The target is a type II toxin-antitoxin system RelE/ParE family toxin from Methanosarcina: MSFKVLIHPKVFEKVPVDRRDQIKDALQELKDPLPGGNKKEVKGSHKTVYRLRIGDFRILYEIDFERSEVLVFNIITAEQAHKKYNRFK

Our starting binder is a nanobody, numbered sequentially along its chain: EVQLVESGGGLVQPGGSLRLSCAASGFTFSNSGMGWFRQAPGQEREFVAWIRASDGTTYYSDSAKGRFTISRDNAKNTVYLQMNSLKPEDTGVYFCAKRIRPKGSNSVYYSWGQGTQVTVSS

The predicted pose of the binder on its target:
């Protein structure tokens, strides 16, 4: 089943120009957004978030099964993910 | 208040079957897509199955496809998961899920039940 992948342009524009083709290819993988391999659920509260690992990037997304849509709401580096993870200590 | 109560879990041998039920209340059941997730100890929660409200379309994880069947009974406000050909790797706590949409948000959130334990062991 193929999902429609939605991403706000501001999220994609954060990606360095020389990495954008790699990220574009990874976004095509999210047409099949289910967890497995490089796709995992990120532990949290009632808000269910998934991440796709691609090199030193993490693509953060949500799955709307009712609309068959994937919403990509952030793209961060592994360093940024570490800082964000430690933010609440 | 949304309430989801799972039942039907238990201990079963490999190759066996179980039928899980999720009794729902506190919302208009027929308008809500419903799903099942599972979590083994020390593991991330993983998607198992979803059934859409709008047209009854079903989605399954690769591990569930061909062995599990999600269904719903709108008259009983209940969603089911029929699990056949069970394997030890199916062991875990199975959670019923309902999508919720907080006011002012496009994000996808779930309400969860308390879960029901499924153990597949010889």
């Amino acid at each position: 089943m193929s999902f429609k992948v939605l991403i706000h342009p501001k999220v994609f524009e954060k990606v360095p120009v020389d990495r954008r083709d790699q990220i574009k290819d990874a976004l095509q993988e999210l047409k099949d957004p289910l967890p497995g391999g490089n796709k995992k659920e990120v532990k949290g509260s009632h808000k269910t978030v998934y991440r796709l690992r691609i090199g030193d990037f993490r693509i953060l997304y949500e799955i709307d099964f009712e609309r068959s849509e994937v919403l990509v709401f952030n793209i961060i580096t592994a360093e940024q993910a570490h800082k964000k993870y430690n933010r609440f200590k | 208040e949304v309430q989801l109560v799972e039942s039907g879990g238990g201990l079963v041998q490999p190759g066996g079957s179980l039928r899980l039920s999720c009794a729902a209340s506190g919302f208009t059941f027929s308008n809500s897509g419903m799903g099942w997730f599972r979590q083994a100890p020390g593991q991330e929660r993983e998607f198992v199955a979803w059934i859409r409200a709008s047209d009854g379309t079903t989605y399954y994880s690769d591990s569930a496809k061909g062995r599990f069947t999600i269904s719903r009974d709108n008259a009983k406000n209940t969603v089911y998961l029929q699990m056949n050909s069970l394997k030890p790797e199916d062991t875990g706590v199975y959670f019923c899920a309902k999508r919720i949409r907080p006011k002012g948000s496009n994000s996808v959130y779930y309400s969860w039940g308390q879960g029901t334990q499924v153990t597949v062991s010889s």

Every structure and outcome here comes from prediction, and nothing has been measured.

Let's look at the site. The toxin offers a hydrophobic patch of M1, F3, L34 and F65, and a stretch carrying acidic E62, D64 and E66, followed by R67 and S68. The nanobody's CDR2 sits around target F65 and E66, while CDR3 reaches target E62, D64 and H46 to T48.

## Variant 1: A53→T/V108→I

Binder A53, in CDR2, hydrogen-bonds through its backbone to target E66. V108, in CDR3, does likewise to target E62 and rests against E62 and D64. The prediction is essentially unchanged, so we keep the starting design. T53 adds a bond to E66, while I108 keeps its backbone bond but loses the E62 packing.

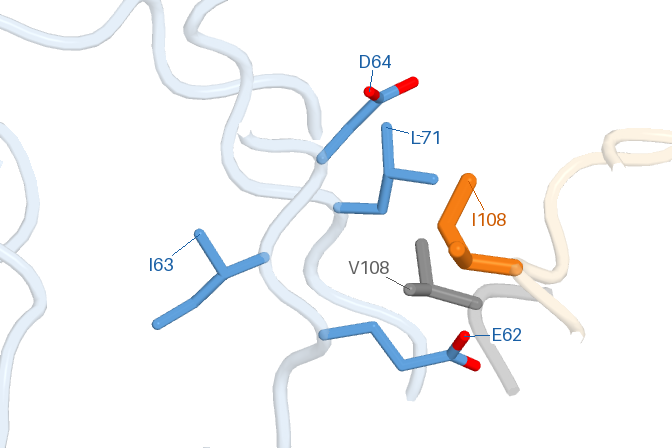
V108→I is shown near target E62, I63, D64 and L71, with the old side chain gray, the new one orange and the target blue. Dashes in these pictures mark polar contacts in a single prediction; the discussion ignores those that don't recur across predictions.

## Variant 2: G33→L/Y110→I

G33, in CDR1, grazes target E66, and Y110, in CDR3, leans on target T48. The calculation disfavors the pair. No reliable binding arrangement emerges, so crowding by the leucine is only a guess.

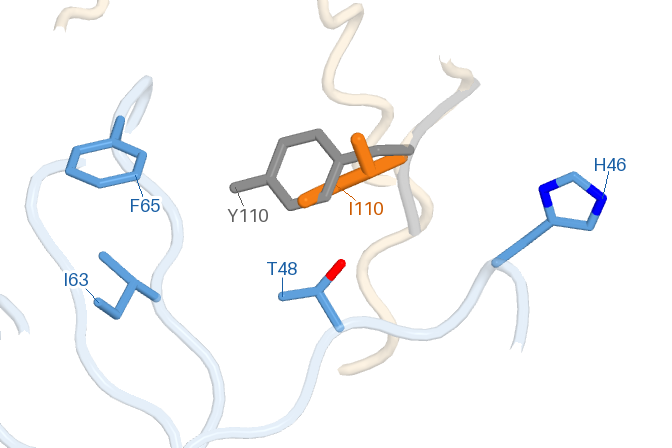
Y110→I is overlaid on the earlier pose, near target H46, T48, I63 and F65.

## Variant 3: G33→H/Y109→D

The same glycine changes alongside CDR3's Y109, which lies against target H46 and K47. This variant comes out behind. Its placement is uncertain, leaving no contacts to explain why.

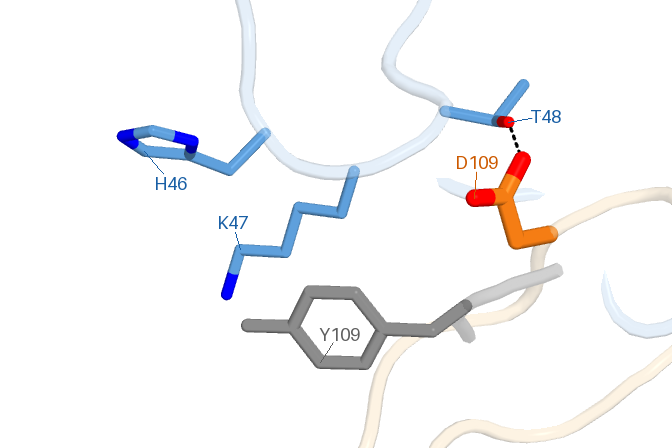
Y109→D appears beside target H46, K47 and T48.

## Variant 4: Y109→W/Y110→V

Now we replace both binder tyrosines facing target H46, K47 and T48. The result is about level in silico, and the lead stands. W109 preserves the packing, while V110 trades its T48 contact for a backbone bond to H46. Neither tyrosine seems indispensable.

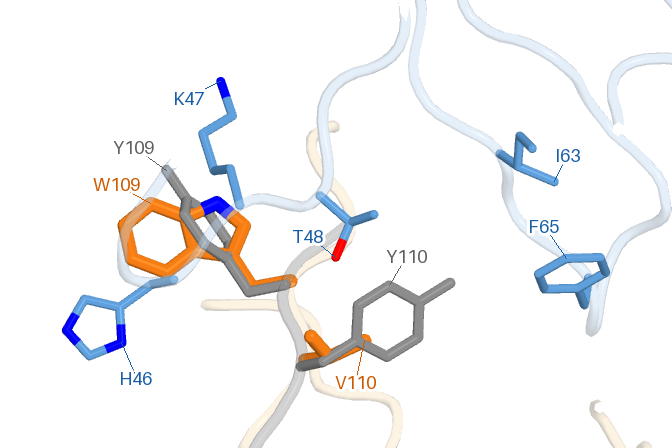
Y109→W/Y110→V is drawn with target H46, K47, T48, I63 and F65.

## Variant 5: W50→M/Y110→H

W50, in CDR2, presses against target F65, and binder Y110 against target T48. These mutations are expected to hurt. The complex cannot be modelled confidently, though losing aromatic contact with F65 is a plausible cause.

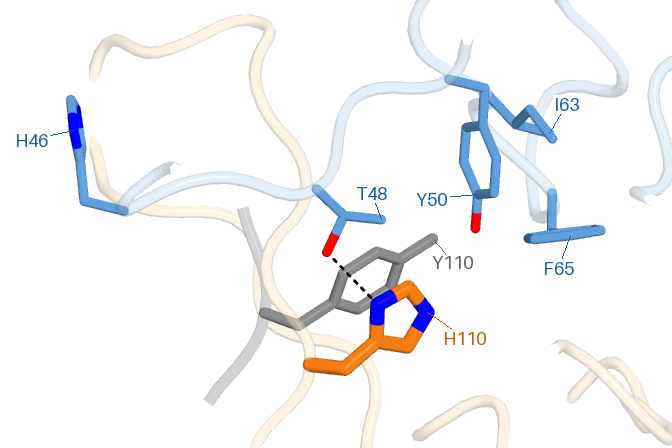
Y110→H sits among target H46, T48, Y50, I63 and F65.

## Variant 6: G33→A/S107→T

Binder G33 lies at the edge of target E66, and CDR3's S107 hydrogen-bonds to target E62. The variant underperforms in silico, with no dependable pose. Position 33 may need glycine's small size or flexibility, although it never changes alone.

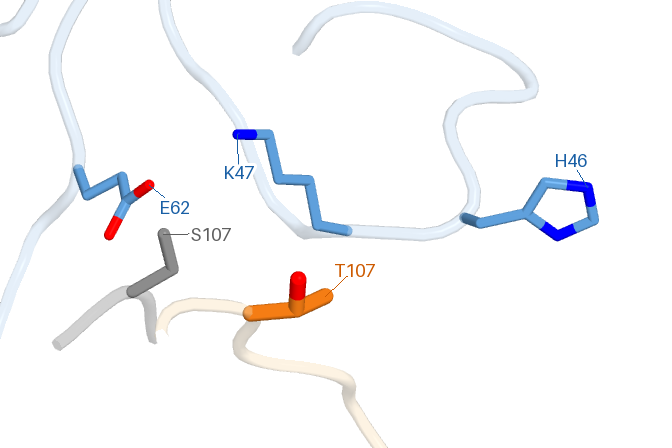
S107→T is shown with target H46, K47 and E62.

## Variant 7: R52→K/R101→Y

R52, in CDR2, touches target F65 and E66 and hydrogen-bonds to S68 and the E66 backbone. R101, in CDR3, sits near target R67, another positive charge. The calculation strongly favors this pair, which becomes the current lead.

K52 keeps the S68 bond and E66 packing, Y101 lies against R67, and binder W50 gains packing and a hydrogen bond with E66. Replacing repulsion with packing probably helps, but we cannot separate the two mutations.

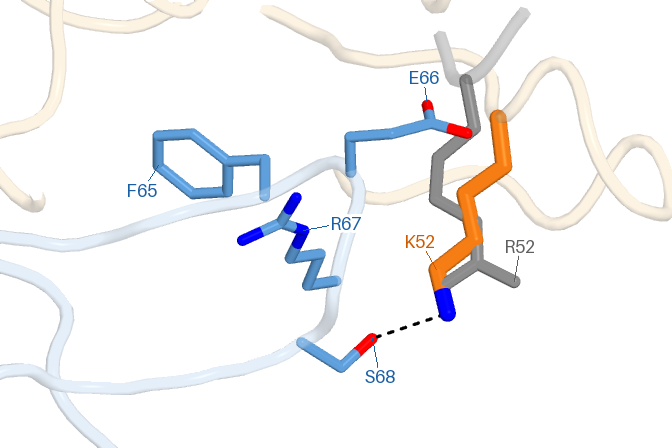
R52→K appears with target F65, E66, R67 and S68.

## Variant 8: Y101→T/V108→Y

In the current lead, Y101 meets target R67, while V108 fits against target E62, I63 and D64, its backbone bonded to E62. The variant falls far behind in the prediction. T101 has no lasting contact, and Y108 loses the E62 bond while gaining one to the I63 backbone. Threonine may be too short, and tyrosine too bulky.

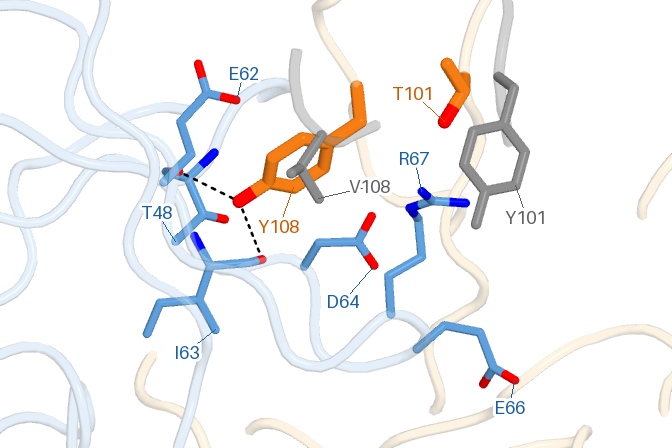
Y101→T/V108→Y is drawn with target T48, E62, I63, D64, E66 and R67.

## Variant 9: Y59→F/S107→D

Y59, in CDR2, covers target M1, F3 and F65 and hydrogen-bonds to S68. Binder S107 now bonds to target K47. The changes are predicted to impair binding. F59 keeps the packing but lacks the hydroxyl for S68. D107 forms a salt bridge with K47, yet approaches negatively charged target E62. Either cost could matter.

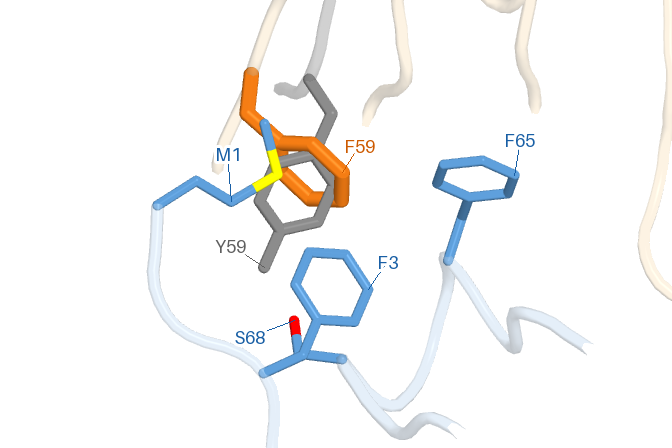
Y59→F faces target M1, F3, F65 and S68.

## Variant 10: W50→R/Y59→L

Both binder rings touch target F65, with W50 also bonding to E66 and Y59 to S68. This combination is heavily disfavored by the calculation. No trustworthy pose remains, perhaps because the hydrophobic patch loses two aromatic partners at once.

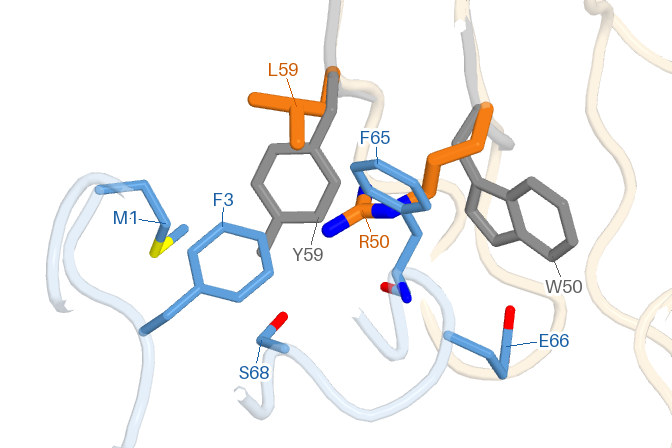
W50→R/Y59→L is overlaid on the earlier pose, with target M1, F3, F65, E66 and S68.

## Variant 11: A53→H/Y109→H

Binder A53 holds target E66 through its backbone alone, and Y109 rests on target K47. The variant comes out far ahead in the prediction, and we carry both mutations forward. H53 adds a side-chain bond to E66, while H109 only brushes K47. That bond may contribute, but T53 also makes one without a net gain, so it cannot be the whole explanation.

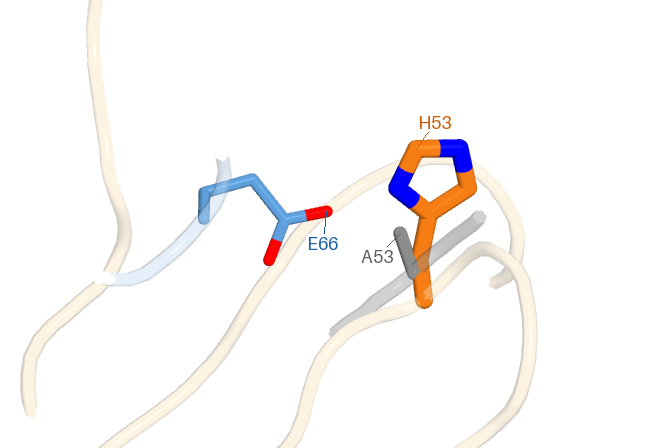
A53→H is shown beside target E66.

## Variant 12: H53→R/Y59→W

Binder H53 bonds twice to target E66, and Y59 links the hydrophobic patch with target S68. Replacing them is expected to hurt badly. R53 retains only the backbone bond, and W59 still packs but loses S68. The missing hydrogen bonds are likely culprits, and arginine makes no compensating salt bridge.

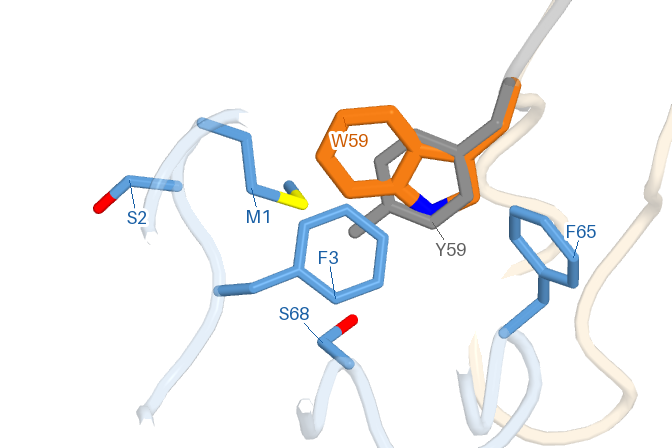
Y59→W appears with target M1, S2, F3, F65 and S68.

## Variant 13: S32→A/S107→G

S32, in CDR1, has no persistent target contact, while binder S107 bonds to target K47. This variant outperforms the current lead in silico and replaces it. A32 stays off the interface and G107 makes only glancing contacts, but binder V108 gains a backbone bond to K47. Glycine may let the loop settle differently.

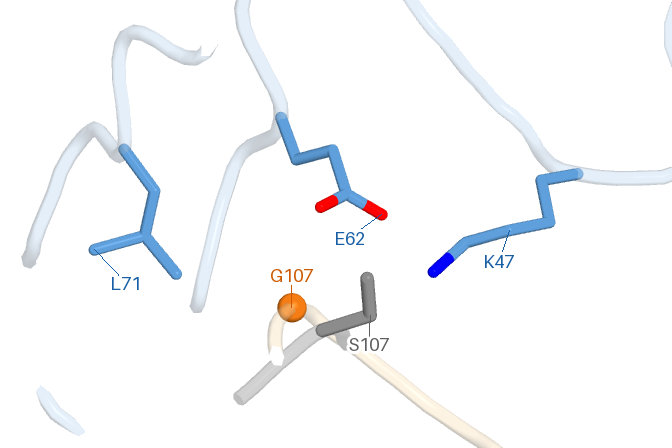
S107→G is drawn near target K47, E62 and L71.

## Variant 14: S54→Y/Y59→W

S54, in CDR2, scarcely reaches target E66, and binder Y59 holds the hydrophobic patch and target S68. The prediction puts this pair far behind. Y54 finds no stable partner, and W59 again packs without bonding to S68, suggesting that the original hydroxyl matters.

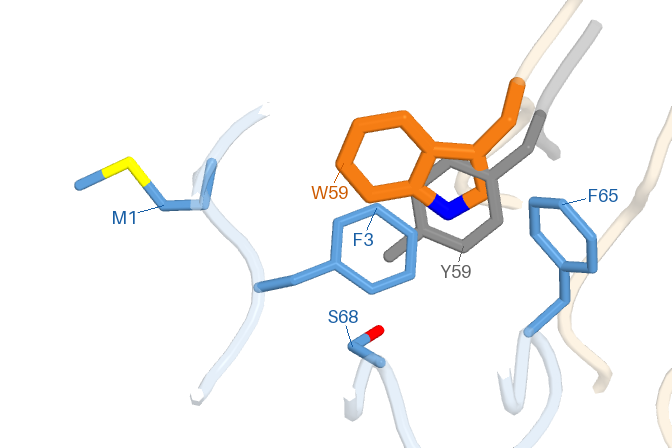
Y59→W sits beside target M1, F3, F65 and S68.

## Variant 15: K52→Q/V108→L

Binder K52 touches target E66 and bonds to S68. V108 lies against target E62 and D64, with backbone bonds to K47 and E62. Binding is predicted to be sharply impaired. Q52 bonds instead to the target F65 backbone, L108 reaches target L71 but loses both backbone bonds, and binder W50 loses its E66 bond. Extra packing apparently cannot replace that network.

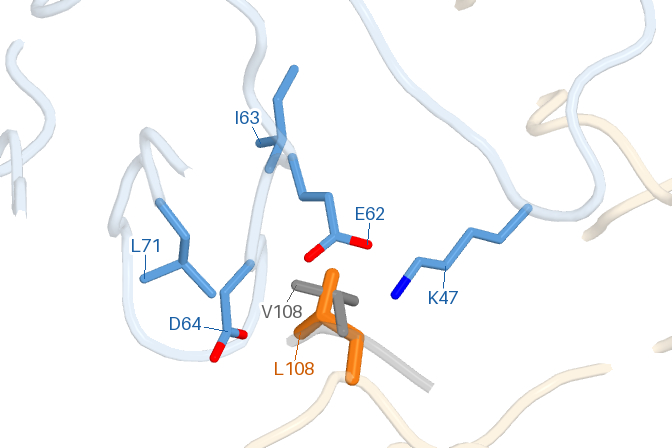
V108→L is shown among target K47, E62, I63, D64 and L71.

## Variant 16: H53→N/Y101→E

Binder H53 bonds to target E66, and Y101 lies along target R67. The variant greatly underperforms in silico. N53 keeps just the backbone bond, and E101 forms a salt bridge with R67. That charge pair seems insufficient to offset losing the two rings' contacts.

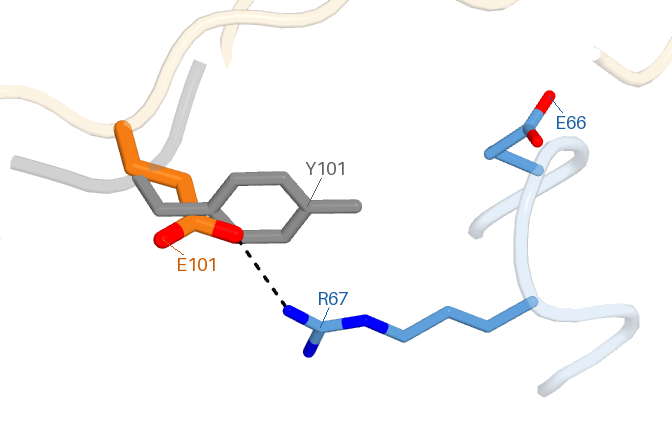
Y101→E appears with target E66 and R67.

## What this target wants

The best design is variant 13, carrying S32→A/R52→K/A53→H/R101→Y/S107→G/Y109→H. It comes out far ahead of the start in the prediction, with a confidently modelled interface.

Its sequence is: EVQLVESGGGLVQPGGSLRLSCAASGFTFSNAGMGWFRQAPGQEREFVAWIKHSDGTTYYSDSAKGRFTISRDNAKNTVYLQMNSLKPEDTGVYFCAKRIYPKGSNGVHYSWGQGTQVTVSS

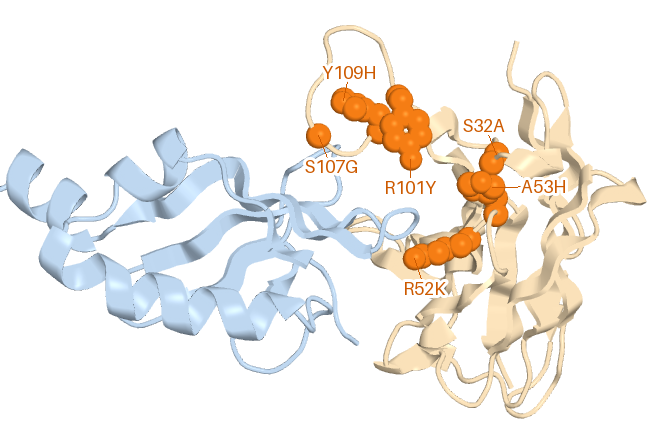
The final complex shows the target in pale blue and the binder in pale orange, with mutated side chains as orange spheres.

Because the mutations come in pairs, our lessons about single positions are inferences. The predictions favor aromatic binder residues around target F65: framework F47, W50 and Y59, whose hydroxyl also reaches target S68. They favor lysine at 52 and histidine at 53, bonding to target S68 and E66 respectively.

In CDR3, the favored design keeps R99's salt bridge to target D64 and sets a neutral ring at 101 against target R67. Glycine at 107 and a compact, beta-branched residue at 108 appear to suit backbone bonding to target K47 and E62, while 109 and 110 tolerate some change.

The predictions argue against enlarging binder G33, replacing Y59, placing like charges together, or giving up hydrogen bonds for bulk.